# Substitutions in a minibinder against a RusA endodeoxyribonuclease

The target was a RusA family crossover junction endodeoxyribonuclease from Cyanophyceae.

Target sequence: MTVRQEAEKYWLSEQKATTGFVMLQVTYFYDAIAIDVDNIVKPIQDAIIGLAYVDDDQITDVLVRKRNLSSNFRIENMTSTLAEGFSRGNEFLHIVVTDAPDQEVLI

Starting binder: GEFSFVILLGSPGEIVPNIKELTPLEIIKLLDKFLDIDVEIDEENKEFIPIRYVKFGKVTFPIKYDENSEEYKEIKKYIEERKKKKQ

Computed backbone of the complex, before any changes:
Amino acid sequence: MTVRQEAEKYWLSEQKATTGFVMLQVTYFYDAIAIDVDNIVKPIQDAIIGLAYVDDDQITDVLVRKRNLSSNFRIENMTSTLAEGFSRGNEFLHIVVTDAPDQEVLI
Amino acid sequence: GEFSFVILLGSPGEIVPNIKELTPLEIIKLLDKFLDIDVEIDEENKEFIPIRYVKFGKVTFPIKYDENSEEYKEIKKYIEERKKKKQ
Repeated sequence: MTVRQEAEKYWLSEQKATTGFVMLQVTYFYDAIAIDVDNIVKPIQDAIIGLAYVDDDQITDVLVRKRNLSSNFRIENMTSTLAEGFSRGNEFLHIVVTDAPDQEVLI
Repeated sequence: GEFSFVILLGSPGEIVPNIKELTPLEIIKLLDKFLDIDVEIDEENKEFIPIRYVKFGKVTFPIKYDENSEEYKEIKKYIEERKKKKQ
């Protein structure tokens, strides 16, 4: 099962790839030994070209993080998609593509 | 717009159908079905708090409520019925 095939399960047939700037967020929920987070971003980014966005140069911001499933944390905005990931009890990746932040502001 | 998805990396399990948005109650039931959670109520912050106890702590999934809503009544009823079954 490829990243593209999984993403397509969530893509509505009426949606079109956005042409504006976007932000990519990847959360790796791991159970035991995590791989380096930077090794997971590029394949995900490439796999959804032509689905979520037309070209990966539309991506202005990337946030990558990992969280240990056996440690304390709090999920402030549980979505149906994220609940599906947690309900399986195993490691998973949560991928979010949103509109890019205000391009005139750096913090 | 926002587009999001998950990729399951472990052993295959039951796959939730390709369903649009779930209600808060449906999310709680989904978590309860697969994770054997507890649900606490934080009246100060007006949240239902599903909790999964894990090896080194807990993972919490707070859901804000409005005590005047039908949603609140449904979730509270579910929690109370669940407590009776577990006792």

All structures and binding outcomes described here were computed predictions, and none was measured experimentally.

## The first strand and the loop after it

The first step, F5A, replaced a binder residue that lay against target Val3, Ala7, Tyr10, Ile48 and Ile95 and paired its backbone with Ile95. The model indicated a weaker interface, and the starting design was retained. The variant could not be placed reliably, probably because a methyl group cannot fill this hydrophobic site.

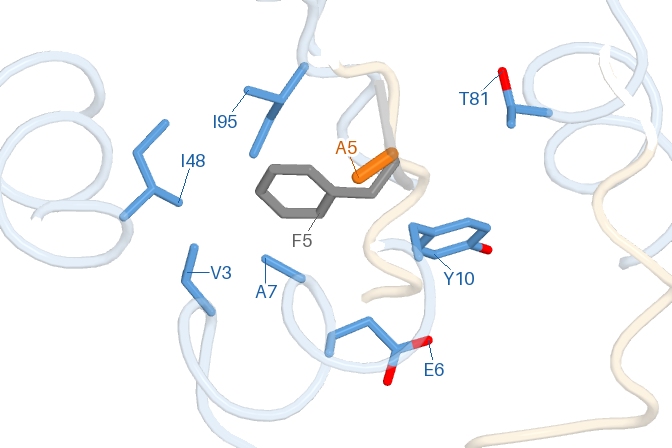
F5A near target Val3, Ala7, Tyr10, Ile48 and Ile95, with the old side chain gray, the new one orange and target residues blue. The close-ups each come from a single predicted structure, whose polar contacts are dashed; the discussion ignores those that don't recur across predictions.

S11G altered a loop residue whose backbone hydrogen-bonded to target Asn90. Predicted binding was enhanced, and the substitution was kept. Gly11 only grazed Asn90, but binder Pro17 reached target Lys9 and Tyr10, and binder Leu30 reached target Glu84. Glycine's flexibility may have let the loop settle differently.

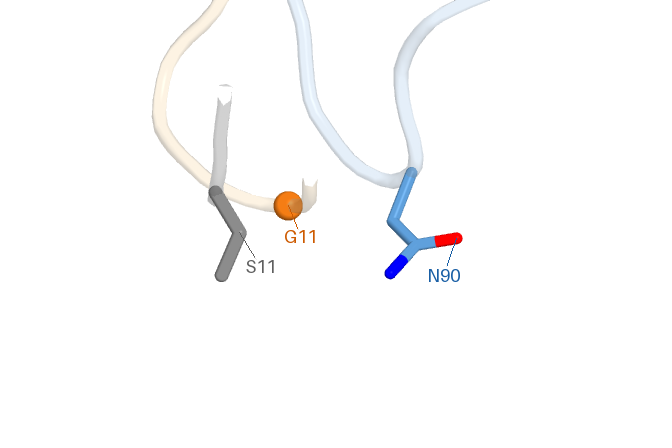
S11G beside target Asn90.

## The helix and the fourth strand

L30R and K58N were made together. In the binder helix, Leu30 rested on target Ala83, Glu84 and Ser87, while Lys58 in the fourth strand made backbone hydrogen bonds to target Asn72 and Phe73. The expected effect on affinity was detrimental, and both were dropped. No dependable binding mode emerged, and neither substitution could be singled out.

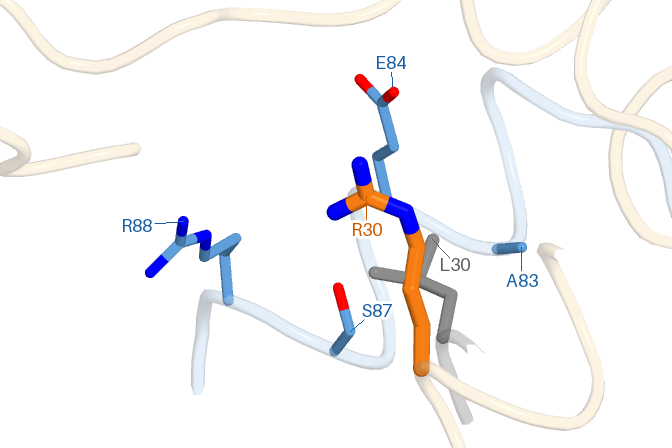
L30R overlaid on the earlier pose, near target Ala83, Glu84, Ser87 and Arg88.

F34N replaced a helix residue lying against target Ser87 and Arg88. When it was modeled, the complex was stabilized, and this became the best design so far. Asn34 hardly met Ser87, but binder Glu14 gained a salt bridge to Arg88, and binder Ser4 a hydrogen bond to target Thr81. Removing the ring may have freed the arginine for a charged partner.

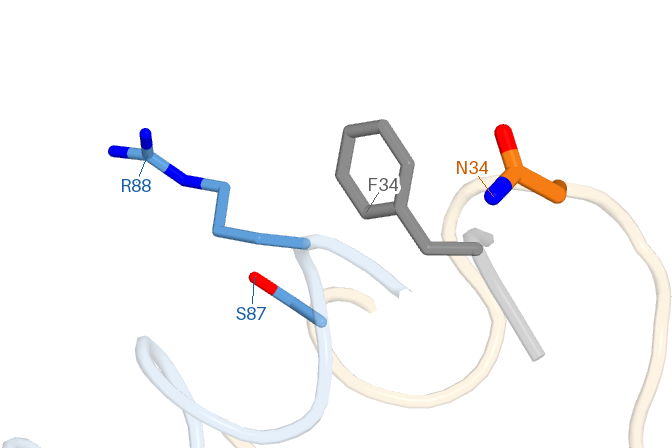
F34N beside target Ser87 and Arg88.

## The long loop and the neighboring helix

P17K replaced a loop proline that touched target Tyr10. For this variant, predicted binding persisted essentially unchanged, and it was not adopted. Lys17 found no consistent partner, suggesting that the proline contact had contributed little.

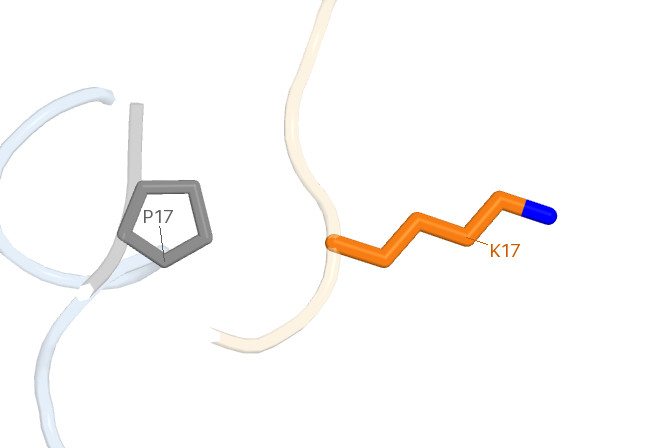
P17K, with the old binder overlaid on the new pose and no target residue close enough to draw.

L22K changed a residue that leaned on target Ser80 and hydrogen-bonded to it through the backbone. The prediction was that binding stayed about the same, so leucine remained. Lys22 preserved both interactions and added a salt bridge to target Glu84, but binder Val16 lost its contact with Glu84, possibly offsetting the gain.

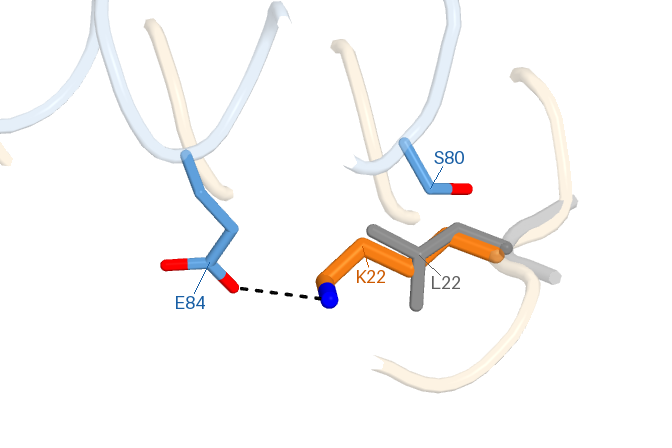
L22K near target Ser80 and Glu84.

The next step combined E21Y, at a residue that brushed target Ser80, with L31S, at one resting on target Ala83. According to the model, the interface weakened, and the pair was discarded. Tyr21 settled against Ser80, whereas Ser31 had no stable contact. Losing a hydrophobic helix residue was a plausible cause, although it was not tested alone.

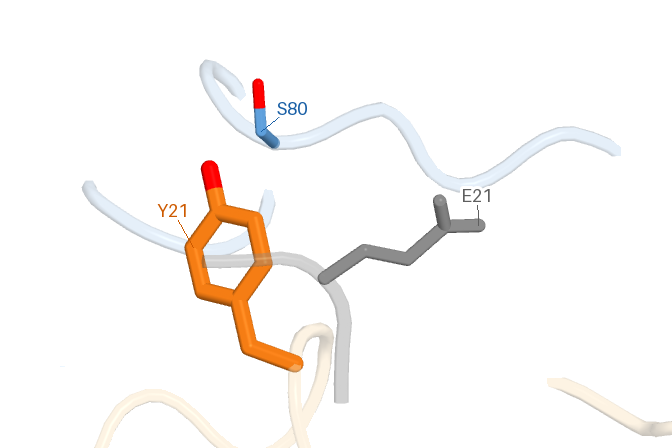
E21Y beside target Ser80, with the old binder overlaid on the new pose.

L8F and I19V followed. Leu8, ending the first strand, contacted target Arg88, and Ile19 only skimmed target Tyr10. The mutant's computed binding was enhanced, and both substitutions were carried forward. Phe8 spread across target Gly85, Arg88 and Phe92, Val19 met target Tyr10 and Trp11, and binder Leu31 reached target Phe86. Broader nonpolar contact at either substituted site could have been responsible.

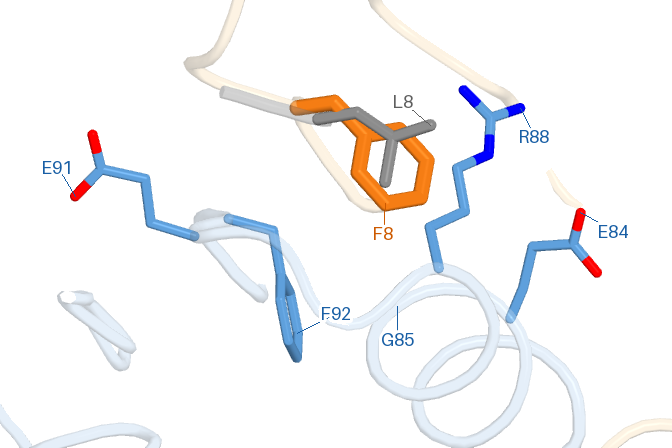
L8F near target Gly85, Arg88 and Phe92.

K20E and L31V changed a lysine at the fringe of target Ser80 and the leucine now lying on target Phe86. The expected effect on affinity was strongly detrimental, and neither was kept. Glu20 remained peripheral, Val31 touched target Ala83 instead of Phe86, and the salt bridge from binder Glu14 to target Arg88 disappeared. Like serine, valine may have been too short, though the charge reversal could also have mattered.

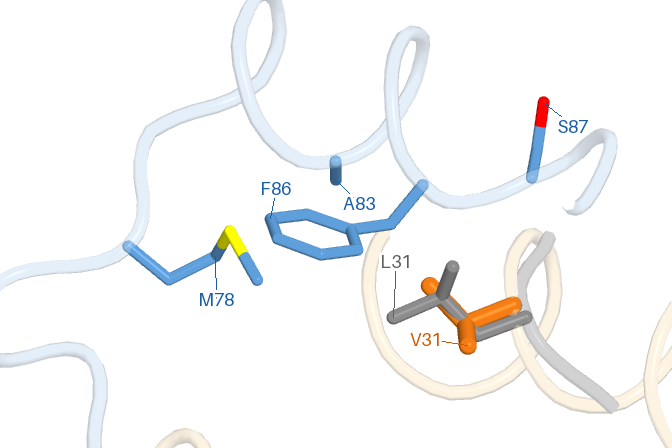
L31V near target Met78, Ala83, Phe86 and Ser87.

L30Y was made alone, at the leucine resting on target Ala83 and Ser87. When it was modeled, the complex was severely destabilized, and leucine was retained. As with the arginine variant, no trustworthy placement was found, suggesting that this spot on the target helix has little room for longer, more polar side chains.

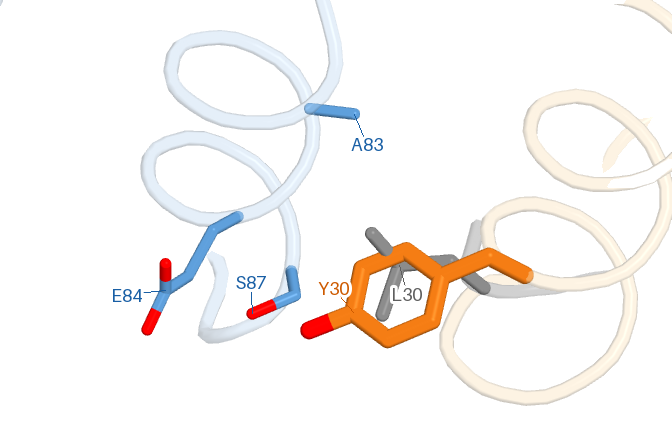
L30Y near target Ala83, Glu84 and Ser87.

P17K was then applied to the best design so far, in which the proline only grazed target Ala7. For this variant, predicted binding improved, and the lysine was adopted. It lay against target Leu51, presumably through its aliphatic stem. The earlier neutral result suggested that its value depended on the intervening substitutions at positions 8 and 19.

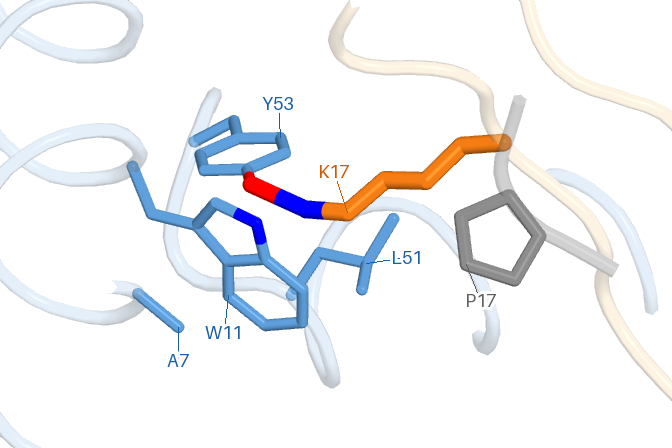
P17K near target Ala7, Trp11, Leu51 and Tyr53.

V19I restored the original residue at a position that by then had no persistent target contact. The prediction was that binding weakened greatly, so valine stayed. Ile19 touched target Tyr10, while binder Phe5 lost contact with target Ala47 and binder Leu30 with target Glu84. The extra carbon may have displaced the loop, but the contacts did not account for so large an effect.

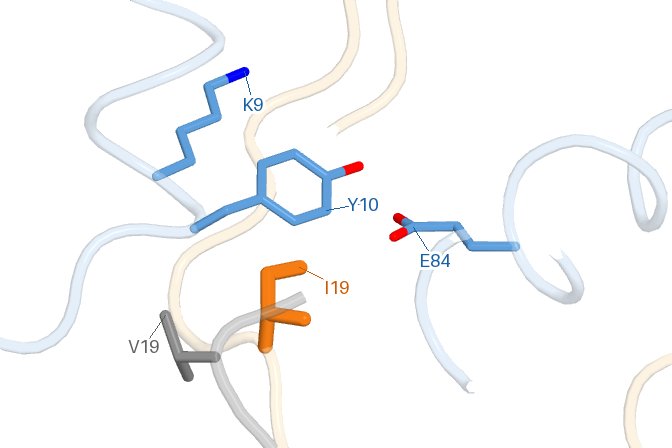
V19I near target Lys9, Tyr10 and Glu84, with the old binder overlaid on the new pose.

I15D replaced a loop residue nestled against target Ala47. The model indicated a much weaker interface, and the substitution was rejected. Asp15 made only marginal contact with target Lys9. A carboxylate was probably a poor replacement for a side chain that had covered nonpolar surface.

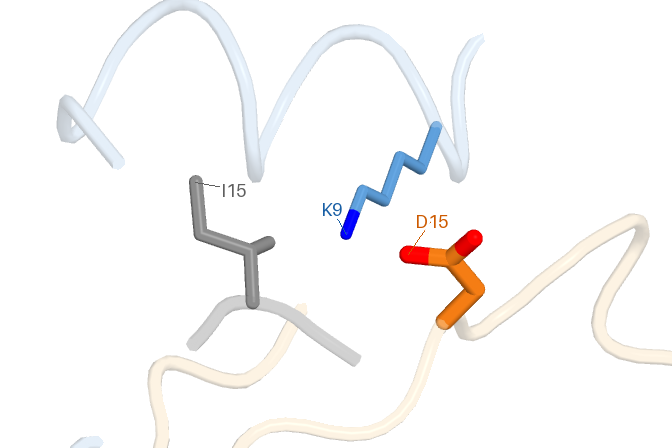
I15D beside target Lys9, with the old binder overlaid on the new pose.

## The end of the first strand and the outer loops

L9F altered a residue that sat among target Tyr28, Glu91, Phe92 and Leu93 and paired its backbone with Glu91. Computed binding was sharply diminished, and leucine was kept. Phe9 touched the same residues but lost the backbone hydrogen bond, suggesting that the larger ring pushed the chains apart.

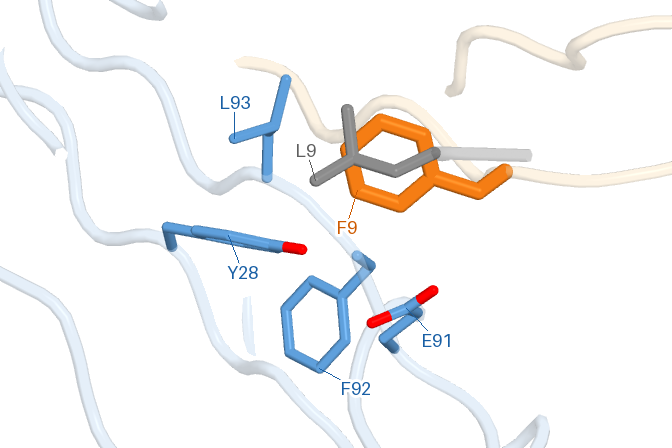
L9F among target Tyr28, Glu91, Phe92 and Leu93.

N18R, T23S and F56R were introduced together. Asn18 and Thr23 had no regular target partner, and Phe56 only brushed target Ser70. The expected effect on affinity was highly detrimental, and the set was discarded. Arg18 reached target Tyr10, Ser23 remained uninvolved and Arg56 stayed at the margin of Ser70. These contacts offered no clear explanation.

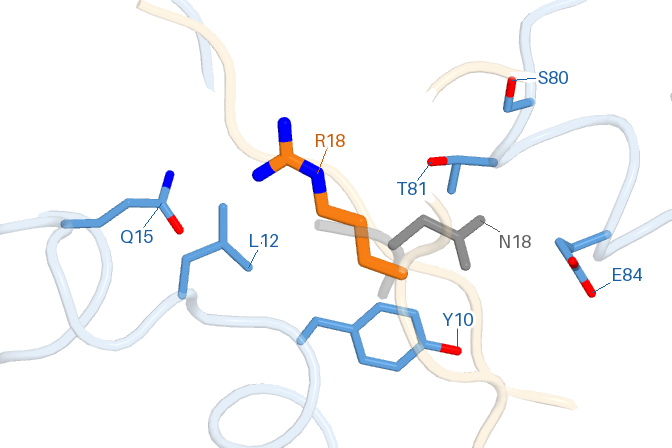
N18R near target Tyr10, Leu12, Gln15, Ser80, Thr81 and Glu84.

The next step combined F8Y, L9Y and L22F. Phe8 covered target Gly85, Arg88 and Phe92, Leu9 occupied its site by target Tyr28 and Leu93, and Leu22 touched target Ser80. When this variant was modeled, the complex was greatly destabilized, and none of the substitutions was retained. Its pose was uncertain. Given the L9F result, a ring at position 9 was the likeliest cause, though the other changes may have contributed.

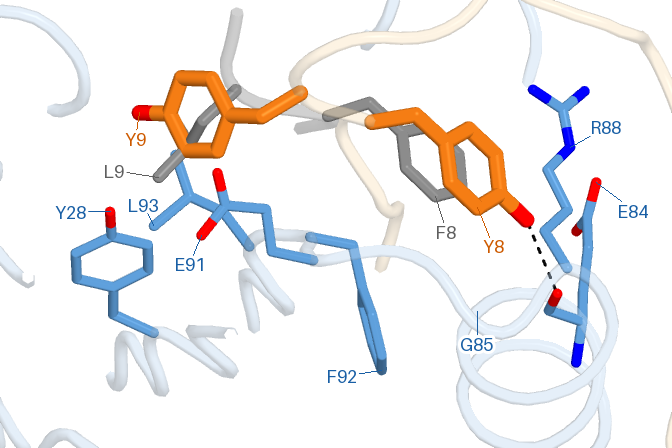
F8Y and L9Y near target Tyr28, Gly85, Arg88, Phe92 and Leu93.

F8P, R52V and F56R were then combined. Phe8 still covered target Gly85, Arg88 and Phe92, Arg52 skimmed target Phe86 and Ser87, and Phe56 lay at the edge of target Ser70. For this variant, predicted binding improved, and all three were kept. Pro8 retained only Arg88, Val52 had no lasting contact, and Arg56 settled on Ser70 with a backbone hydrogen bond. The salt bridge from binder Glu14 to Arg88 was lost. A stiffer strand end or closer approach to Ser70 may have helped, but no substitution was isolated, and F56R had also appeared in a rejected variant.

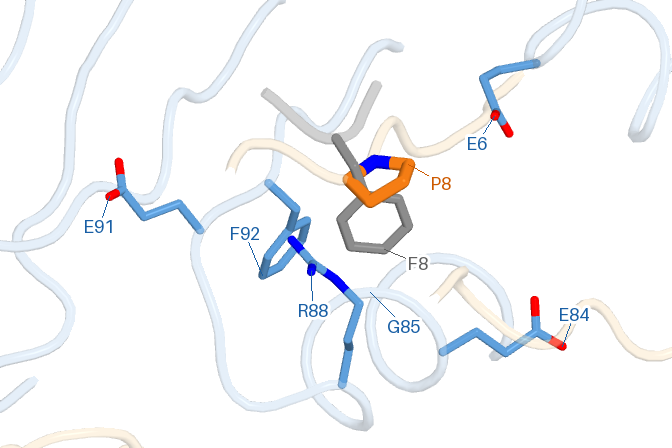
F8P near target Gly85, Arg88 and Phe92.

## The interface as a whole

That variant was the best overall, differing from the start by L8P, S11G, P17K, I19V, F34N, R52V and F56R. Its interface was modeled confidently, and its predicted binding was far better than that of the starting design.

Final binder: GEFSFVIPLGGPGEIVKNVKELTPLEIIKLLDKNLDIDVEIDEENKEFIPIVYVKRGKVTFPIKYDENSEEYKEIKKYIEERKKKKQ

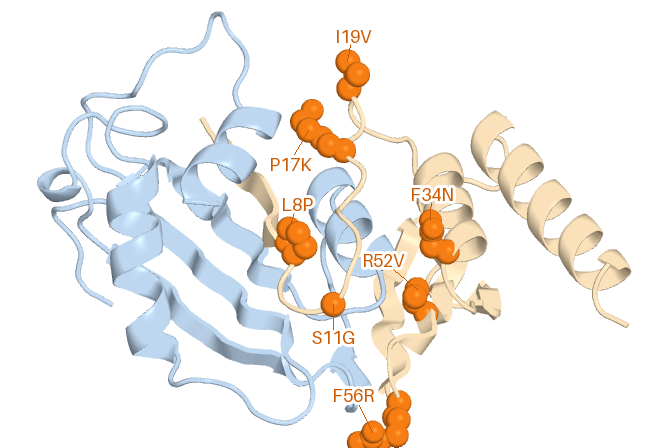
The final complex, with the target pale blue, the binder pale orange and side chains that differ from the start as orange spheres.

The predictions favored a binder anchored by backbone pairing at two sites: Phe3, Phe5, Ile7 and Leu9 along target residues 91–97, and Gly57, Lys58 and Thr60 along target residues 69–75. Binder position 5 suited a large hydrophobic side chain and position 9 a leucine rather than an aromatic ring. Nonpolar Ile15 and Leu30, both ending up against the target helix around Glu84, were also preferred, as was Leu31 on less direct evidence.

At the binder's periphery, the predictions favored flexible Gly11, compact Val19, polar Asn34 and, depending on context, Lys17. Pro8, Val52 and Arg56 were supported only as a group. They argued against shrinking position 5, enlarging positions 9, 19 or 30, and placing an acid at position 15. An added contact or salt bridge was not in itself enough to improve predicted binding.